# A minibinder on the strands of a CsgH-like domain

The target is a CsgH-like domain-containing protein from Hyphomicrobiales. Its binding site spans several β-strands and adjoining loops, where nonpolar side chains lie among charged groups and exposed backbone.

Target sequence: MEIMMAPTDAPAIHCNIEVVHQNGSVALRVRVVSASATSGDYTLEVQSRGPSGSSDVSQAGAFSGKPEVPIFVGLAGLIMTSGTRSVARLTVQTADARSCSAERVISEE

Starting minibinder, 71 residues: DDDRELARLFDELWPAIAAGDIERAREVAREMVRRFPEEIRAQGLTENDIYAFVNALAAGRPFDPGARFSQ

Predicted complex (target, then binder):
Amino acid sequence: MEIMMAPTDAPAIHCNIEVVHQNGSVALRVRVVSASATSGDYTLEVQSRGPSGSSDVSQAGAFSGKPEVPIFVGLAGLIMTSGTRSVARLTVQTADARSCSAERVISEE
Amino acid sequence: DDDRELARLFDELWPAIAAGDIERAREVAREMVRRFPEEIRAQGLTENDIYAFVNALAAGRPFDPGARFSQ
């Protein structure tokens, strides 16, 4: 099998969950960058567990992007009380059968 | 290039939030929505998502666009 076929079918795609802590809150965003023009769908799930209870947040949507231009597809704000642990999970699936996933654990203390 | 310019505004928004500079964050959000509404929609967001995100963080409230469903 020629290796050249696989690299031309899977241009680089990168995704990341970016997190900022701000005054008892946590801001999250999803950054996606593709080496080629692309379109696709994402899901962002955030599960929070803590002494005051549990919550689940889910976002999903479609996106499109130009080569090498970052796109920002998900936005979430969380209230993080003492003892709360949140796990954010991102899945990206493109129309040309590429995928990317990321996970971020977020806690206070 | 409108998509690159929107990306630069997203990159300006994040440091403003991290610094707690809410007035700057709102200013950036207004520019994003005013100038690039179609590019925002291409990213799966609405114009209101940008405003609501900044305003919720400023108020110390959670932001979940999925929870905006009609009740």

On the binder's first helix, Phe10 meets target Phe72, while Trp14 lies across target residues 18–20 and 27–29. Ala42 and Gln43 of its third helix form hydrogen bonds with target backbone. Binder Leu45, Phe53 and Phe63 gather around target Leu75.

All structures and binding effects here are computed estimates that only experiments could confirm. Each round makes swaps in the working design, the best binder so far, and is judged against it.

## Round 1

With Asp64→Thr and Pro65→Gln, predicted binding is stronger. In the loop after the binder's fourth helix, Thr64 keeps the contact with target Val57 and adds target Gln59, which Pro65 previously touched. Gln65 forms hydrogen bonds to the backbone of target Gly74 and Leu75. Unlike proline, glutamine has hydrogen-bond donors, which may explain the gain, although neither swap is tested alone. Both enter the working design.

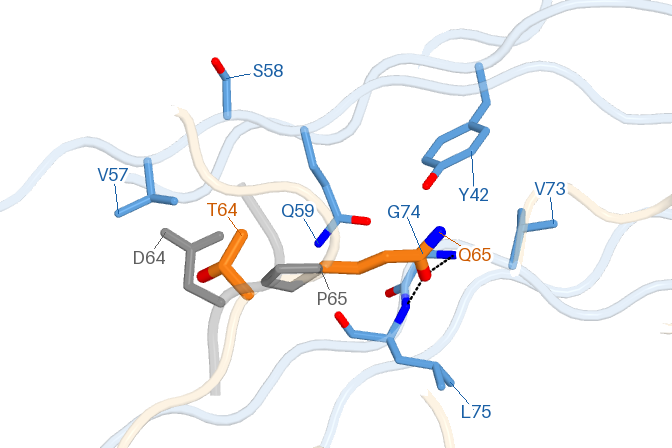
Pro65→Gln and Asp64→Thr, with old side chains gray and new ones orange, beside target Val57, Gln59, Gly74 and Leu75 in blue. Each close-up shows one of several predicted models, with close polar atoms joined by dashes; the text goes by what most predictions agree on, which may be fewer bonds.

## Round 2

Phe10→Lys and Gln43→Lys are predicted to impair binding severely. The variant cannot be placed reliably on the target, so its contacts are unknown. It gives up the ring that meets target Phe72 and the amide that bonds to that residue's backbone. A positive charge near target Arg29 may also be unfavorable. Neither swap is kept.

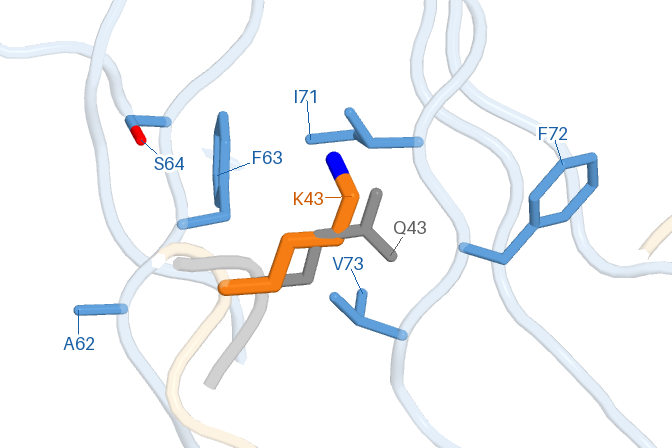
Gln43→Lys, overlaid on the earlier design's pose, near target Ser64, Ile71 and Phe72.

## Round 3

A variant with Phe10→Met, Gln43→Asn, Arg61→Tyr and Pro62→Val is far inferior by the score and is set aside. Met10 retains the contacts with target Arg29 and Phe72. The shorter Asn43 still bonds to target Phe72 but loses target Ile71. In the loop, Val62 keeps target Ile79, and position 61 remains peripheral. These modest changes do not readily explain so large a drop.

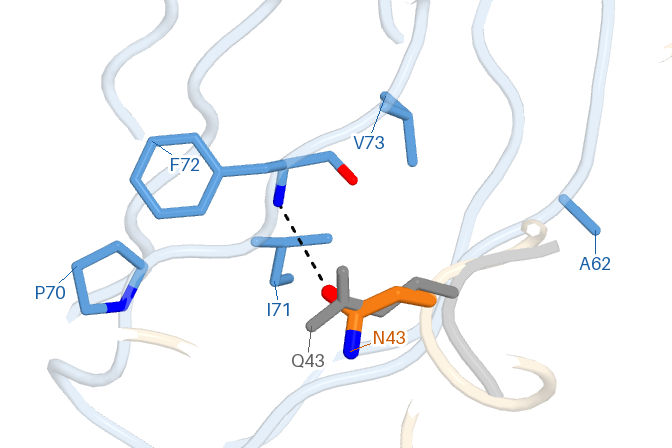
Gln43→Asn beside target Ile71, Phe72 and Val73.

## Round 4

Predicted affinity falls with Arg4→Glu and Trp14→Phe. Glu4 touches target Val69 as arginine did. Phe14 reaches target Leu75 but loses target Glu18 and Val19, suggesting that a single ring covers these strands less well than tryptophan's indole. Binder Ala18 also parts from target Val20, and binder Gln65 loses its main-chain bond to target Leu75. The working design stands.

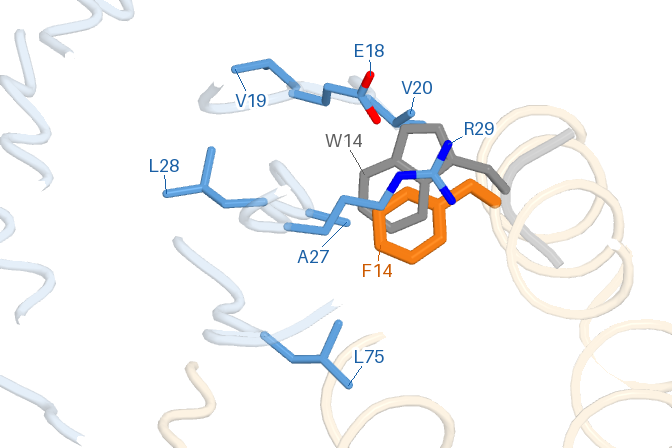
Trp14→Phe among target Glu18, Val19, Val20, Arg29 and Leu75.

## Round 5

The pairing of Phe10→Tyr with Phe53→Gln is predicted to be very harmful, and no dependable complex emerges. Phe53, on the fourth helix, normally rests against target Ala27, Leu75 and Ala76. A polar amide probably suits that nonpolar patch poorly, though the hydroxyl added at position 10 could also contribute. Both swaps are dropped.

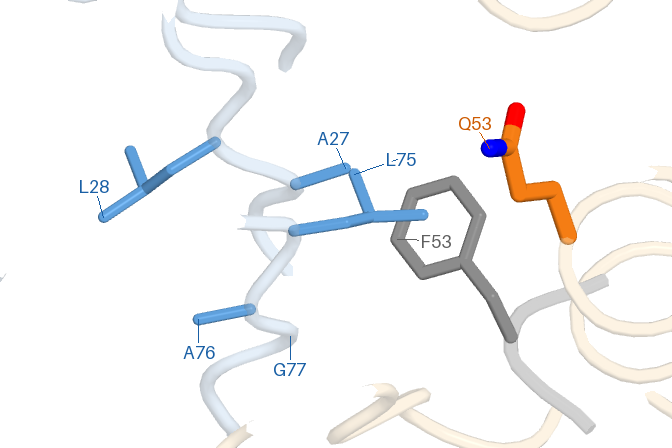
Phe53→Gln facing target Ala27, Leu75 and Ala76.

## Round 6

After Trp14→Phe and Pro62→Gly, predicted binding is weaker. Phe14 again trades target Glu18 and Val19 for Leu75. Gly62 only grazes target Ile79, where proline sat closely, and may loosen the loop. Binder Gln65 loses bonds to target Gly74 and Leu75. New contacts elsewhere with target Gln22, Val73 and Leu75 apparently fail to compensate, and the pair is discarded.

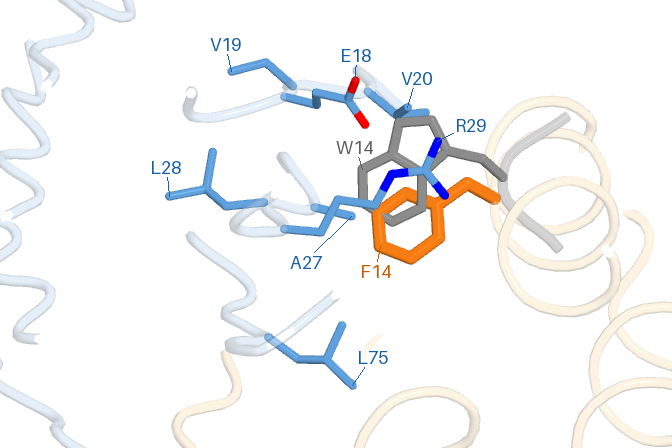
Trp14→Phe against target Val20, Ala27, Leu28 and Leu75.

## Round 7

Trp14→Val with Pro62→Gly makes predicted affinity fall sharply, leaving the binding geometry uncertain. Only position 14 distinguishes this variant from the previous one, so the larger loss points to valine. Small and β-branched, it probably cannot span the strands as a ring does, and it is less suited to a helix. The working design is unchanged.

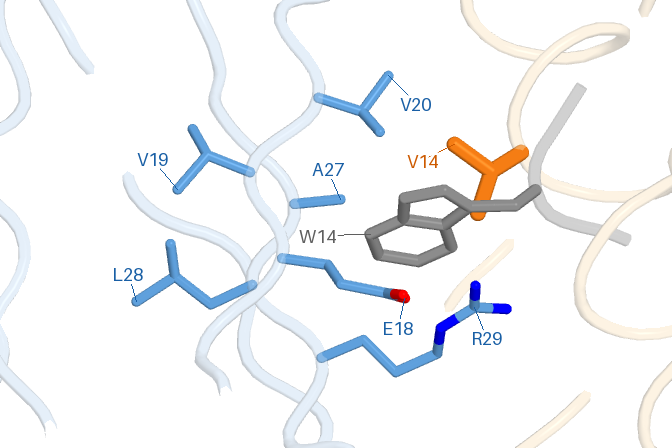
Trp14→Val near target Glu18, Val20, Ala27 and Arg29.

## Round 8

Together, Ala7→Thr, Phe10→Leu, Ile17→Phe and Leu45→Phe are predicted to impair binding greatly, and none is retained. Binder Ala7 and Ile17 previously skimmed the target, while Leu45 lay against target Leu75. Enlarging all three could crowd the interface just as target Phe72 loses its aromatic partner. Without a trustworthy model of the complex, the cause remains open.

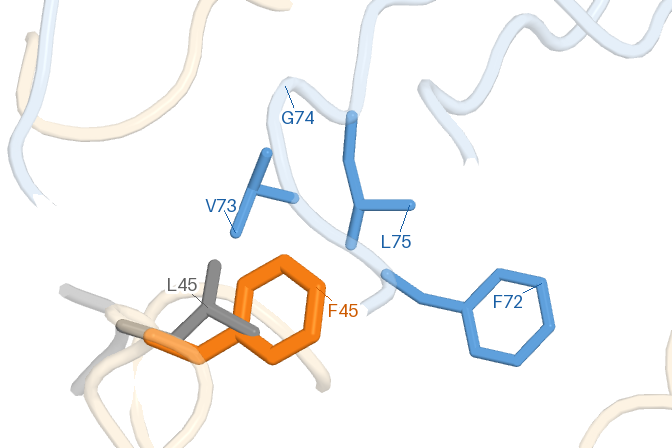
Leu45→Phe beside target Phe72, Val73 and Leu75.

## Round 9

Predicted binding is much weaker with Phe10→Trp, Ala18→Leu, Gly60→Met and Phe63→Gln. The new contacts cannot be assigned. In the working design, which stays as it is, Phe63 covers target Leu75 and Ala76 and pairs with the backbone of target Gly77. Glutamine would offer less nonpolar surface, and the other swaps add bulk that may not fit near target Phe72, Val20 and Ile79.

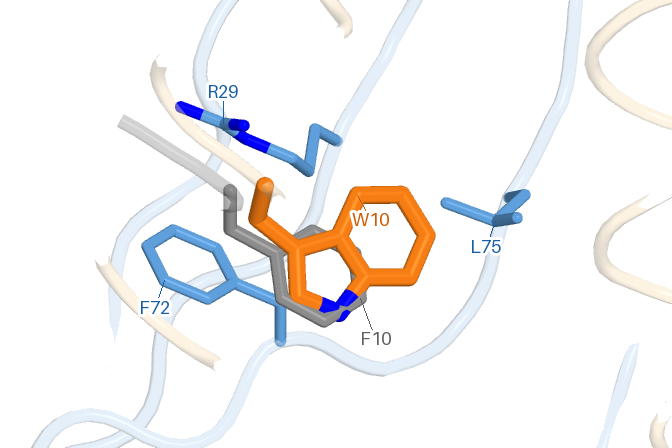
Phe10→Trp with target Arg29, Phe72 and Leu75.

## Round 10

Asp3→Asn and Leu45→Lys are predicted to improve binding. Asn3 stays against target Lys66 but gives up the salt bridge. Lys45 preserves the contact with target Leu75 and adds a hydrogen bond to the backbone of target Phe72, plausibly because lysine combines a hydrocarbon stem with a donor at its tip. Binder Gln65 also shifts a bond from target Gly74 to Val73. Both swaps are carried forward.

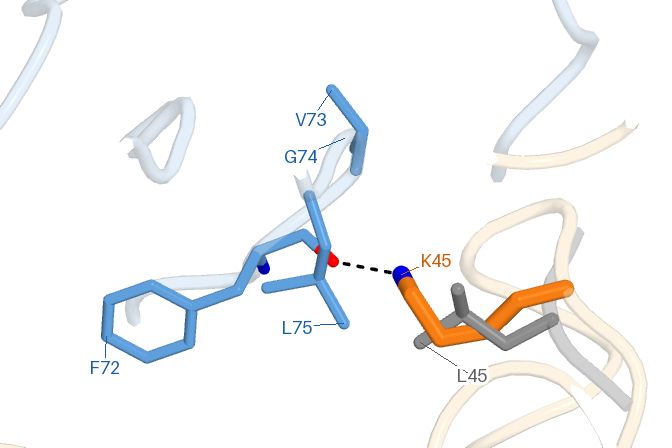
Leu45→Lys alongside target Phe72, Val73, Gly74 and Leu75.

## Round 11

The combination of Phe10→Ile, Ala19→Gly, Ala42→Phe and Phe53→Asn is greatly inferior by the score and is abandoned. No convincing bound arrangement is found. The rings facing target Phe72 and Leu75 are removed, and position 53 turns polar as in round 5. Glycine may also destabilize the first helix, while Phe42 could disturb the backbone pairing with target Ser64.

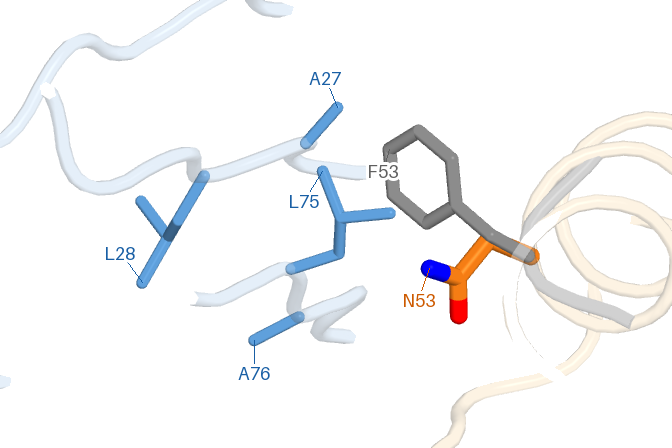
Phe53→Asn, superimposed on the earlier design's pose, near target Ala27, Leu75 and Ala76.

## Round 12

With Trp14→Phe, Gln43→Asn, Lys45→Leu and Pro62→Gly, predicted affinity falls. Phe14 once more loses target Glu18 and Val19, and Gly62 scarcely reaches target Ile79. Asn43 and Leu45 still touch the target, but neither bonds to the backbone of its Phe72. The penalty may reflect both reduced coverage and lost hydrogen bonds. None of these swaps is adopted.

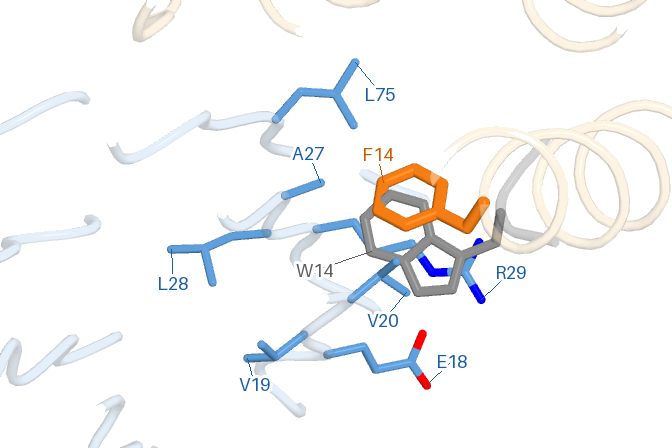
Trp14→Phe over target Glu18, Val19, Ala27 and Arg29.

## Round 13

Ala7→Thr plus Leu57→Glu is predicted to be strongly harmful, and the binder's placement becomes unreliable. Leu57 of the fourth helix had rested on target Ala27, where a carboxylate might shed water without finding a partner. Yet Thr7, near target Pro70 and Phe72, also featured in round 8 and could share responsibility. Both are left behind.

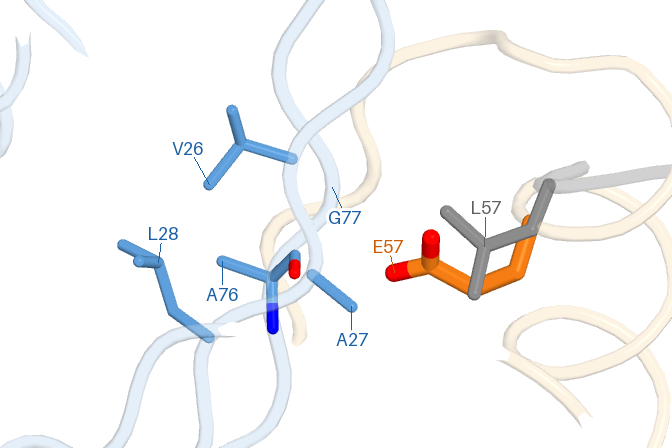
Leu57→Glu, laid over the earlier design's pose, beside target Val26, Ala27 and Ala76.

## Round 14

Asn3→Asp and Arg61→Lys are predicted to be harmless, with essentially no change. Asp3 restores the salt bridge to target Lys66, and Lys61 brushes target Ile79 as arginine did. The bridge thus seems to be worth little here, which suggests that Lys45 supplied the gain in round 10. The working design keeps Asn3 and Arg61.

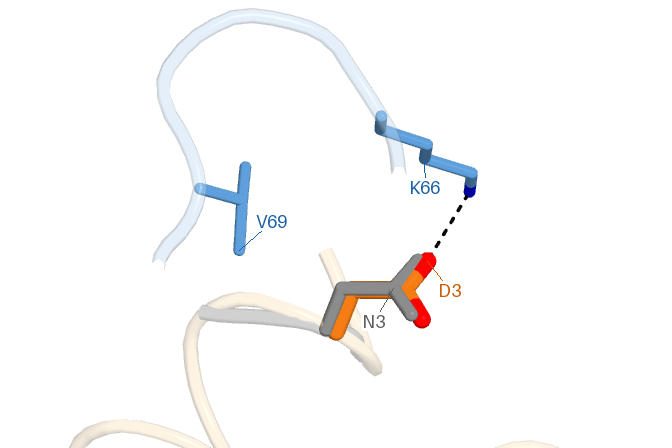
Asn3→Asp near target Lys66 and Val69.

## Round 15

Predicted affinity rises with Asp1→Ser, Asn3→Asp, Ile22→Val and Gly66→Glu, and all four are kept. Ser1 loses a glancing contact with target Val69, Asp3 regains the bridge to target Lys66, and position 22 in the second helix stays outside the interface. Glu66 lightly touches target Ala60, whereas glycine had no stable contact.

Nearby, binder Arg68 pairs with the backbone of target Ala60 and binder Thr64 bonds to target Gln59, although binder Gln65 loses bonds to target Val73 and Leu75. Given round 14, this loop adjustment seems a likelier explanation than the salt bridge.

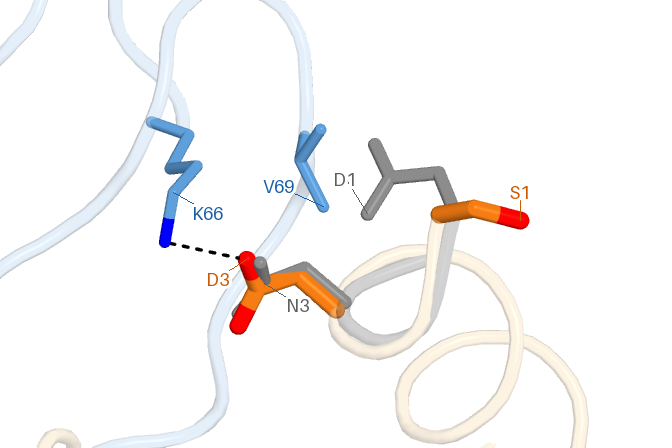
Asn3→Asp and Asp1→Ser with target Lys66 and Val69.

## Round 16

Leu13→Glu, Lys45→Leu, Ile50→Val and Leu57→Trp are jointly predicted to be helpful and pass into the working design. On the first helix, Glu13 forms a salt bridge with target Arg29 where leucine had no lasting contact, while binder Asp11 loses its bridge to target Arg31. Leu45 exchanges the bond to target Phe72 for nonpolar contact with target Val73, keeping target Leu75.

Val50 remains marginal, and Trp57 leaves target Ala27 to graze target Gln22. Backbone pairing with target Ser64 moves from binder Ala42 to Gln43. The new charge pair is a plausible contributor, but its effect is not isolated.

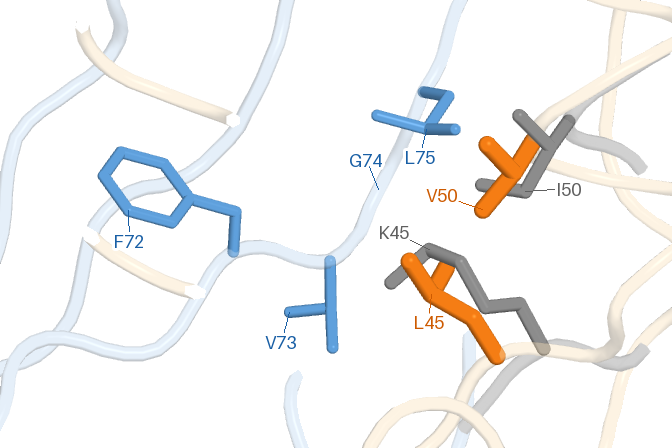
Lys45→Leu and Ile50→Val near target Phe72, Val73 and Leu75.

## Round 17

With Trp14→Phe, Leu45→Glu, Arg61→Lys and Gln65→Ile, predicted binding is far weaker, and no reliable complex is obtained. Binder Gln65 had been bonding to target Tyr42 and the backbone of target Gly74 and Leu75, which an isoleucine side chain cannot do. A charge beside target Val73 and Leu75 and the smaller ring at position 14 probably add to the cost. The variant is rejected.

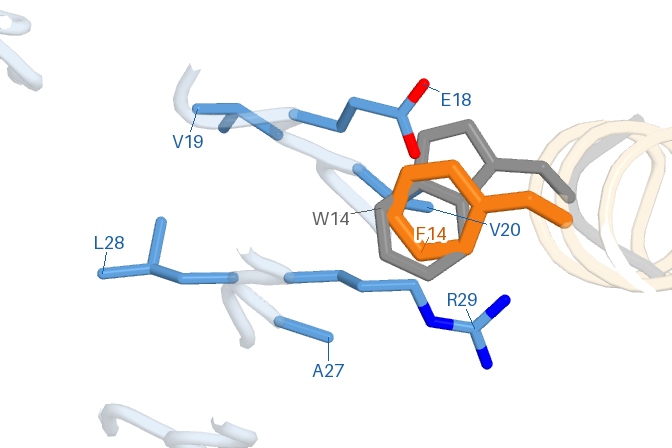
Trp14→Phe beside target Glu18, Val20, Leu28 and Arg29.

## Round 18

Asp3→Glu, Trp14→Leu, Gln43→Gly and Gln65→Val are predicted to impair binding heavily, and the bound geometry is unresolved. Glu3 preserves the charge facing target Lys66, but the other swaps remove the broad indole and the amides that engage the backbone of target Phe72, Gly74 and Leu75. Several anchors probably weaken at once. The working design is retained.

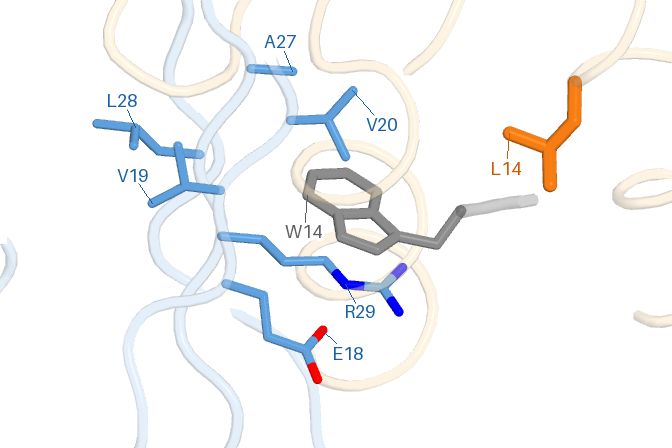
Trp14→Leu, placed on the earlier design's pose, near target Glu18, Val20, Ala27 and Arg29.

## What the target favors

The best design is the one from round 16, far superior to the start by the score. Its net swaps are Asp1→Ser, Leu13→Glu, Ile22→Val, Ile50→Val, Leu57→Trp, Asp64→Thr, Pro65→Gln and Gly66→Glu.

Final sequence: SDDRELARLFDEEWPAIAAGDVERAREVAREMVRRFPEEIRAQGLTENDVYAFVNAWAAGRPFTQEARFSQ

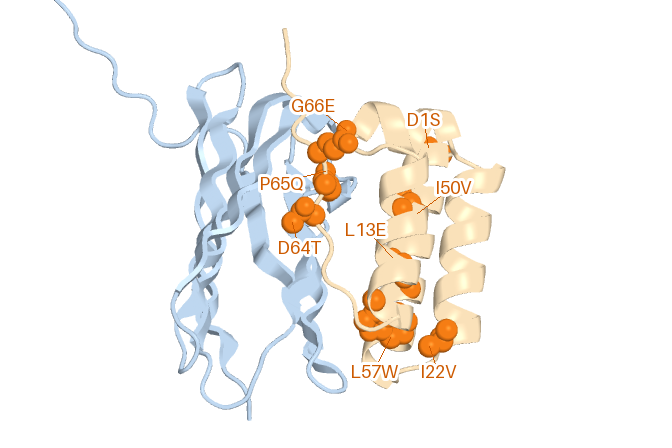
The whole final complex, with the target pale blue, the binder pale orange and side chains that differ from the start as orange spheres.

The predictions favor an aromatic core on the binder: Trp14 across the target strands bearing Val20 and Ala27, Phe10 against target Phe72, and Phe53 and Phe63 around target Leu75. Every variant that replaces one of these fares worse, though always with other swaps present. Binder position 45 accepts leucine or lysine, both of which offer hydrocarbon to target Leu75, and Pro62 appears to suit target Ile79.

Around this core, the predictions favor polar groups with definite partners. Binder Gln43 and Gln65 bond to exposed target backbone, and binder Glu13 meets target Arg29. The salt bridge from binder Asp3 to target Lys66 appears optional.

The same predictions argue against shrinking Trp14, replacing Phe10, shortening Gln43, making position 65 nonpolar or putting glycine at 62. They also disfavor variants with polar amides at 53 or 63, or acids at 45 or 57. Because all swaps come in groups, these preferences for individual positions remain inferences.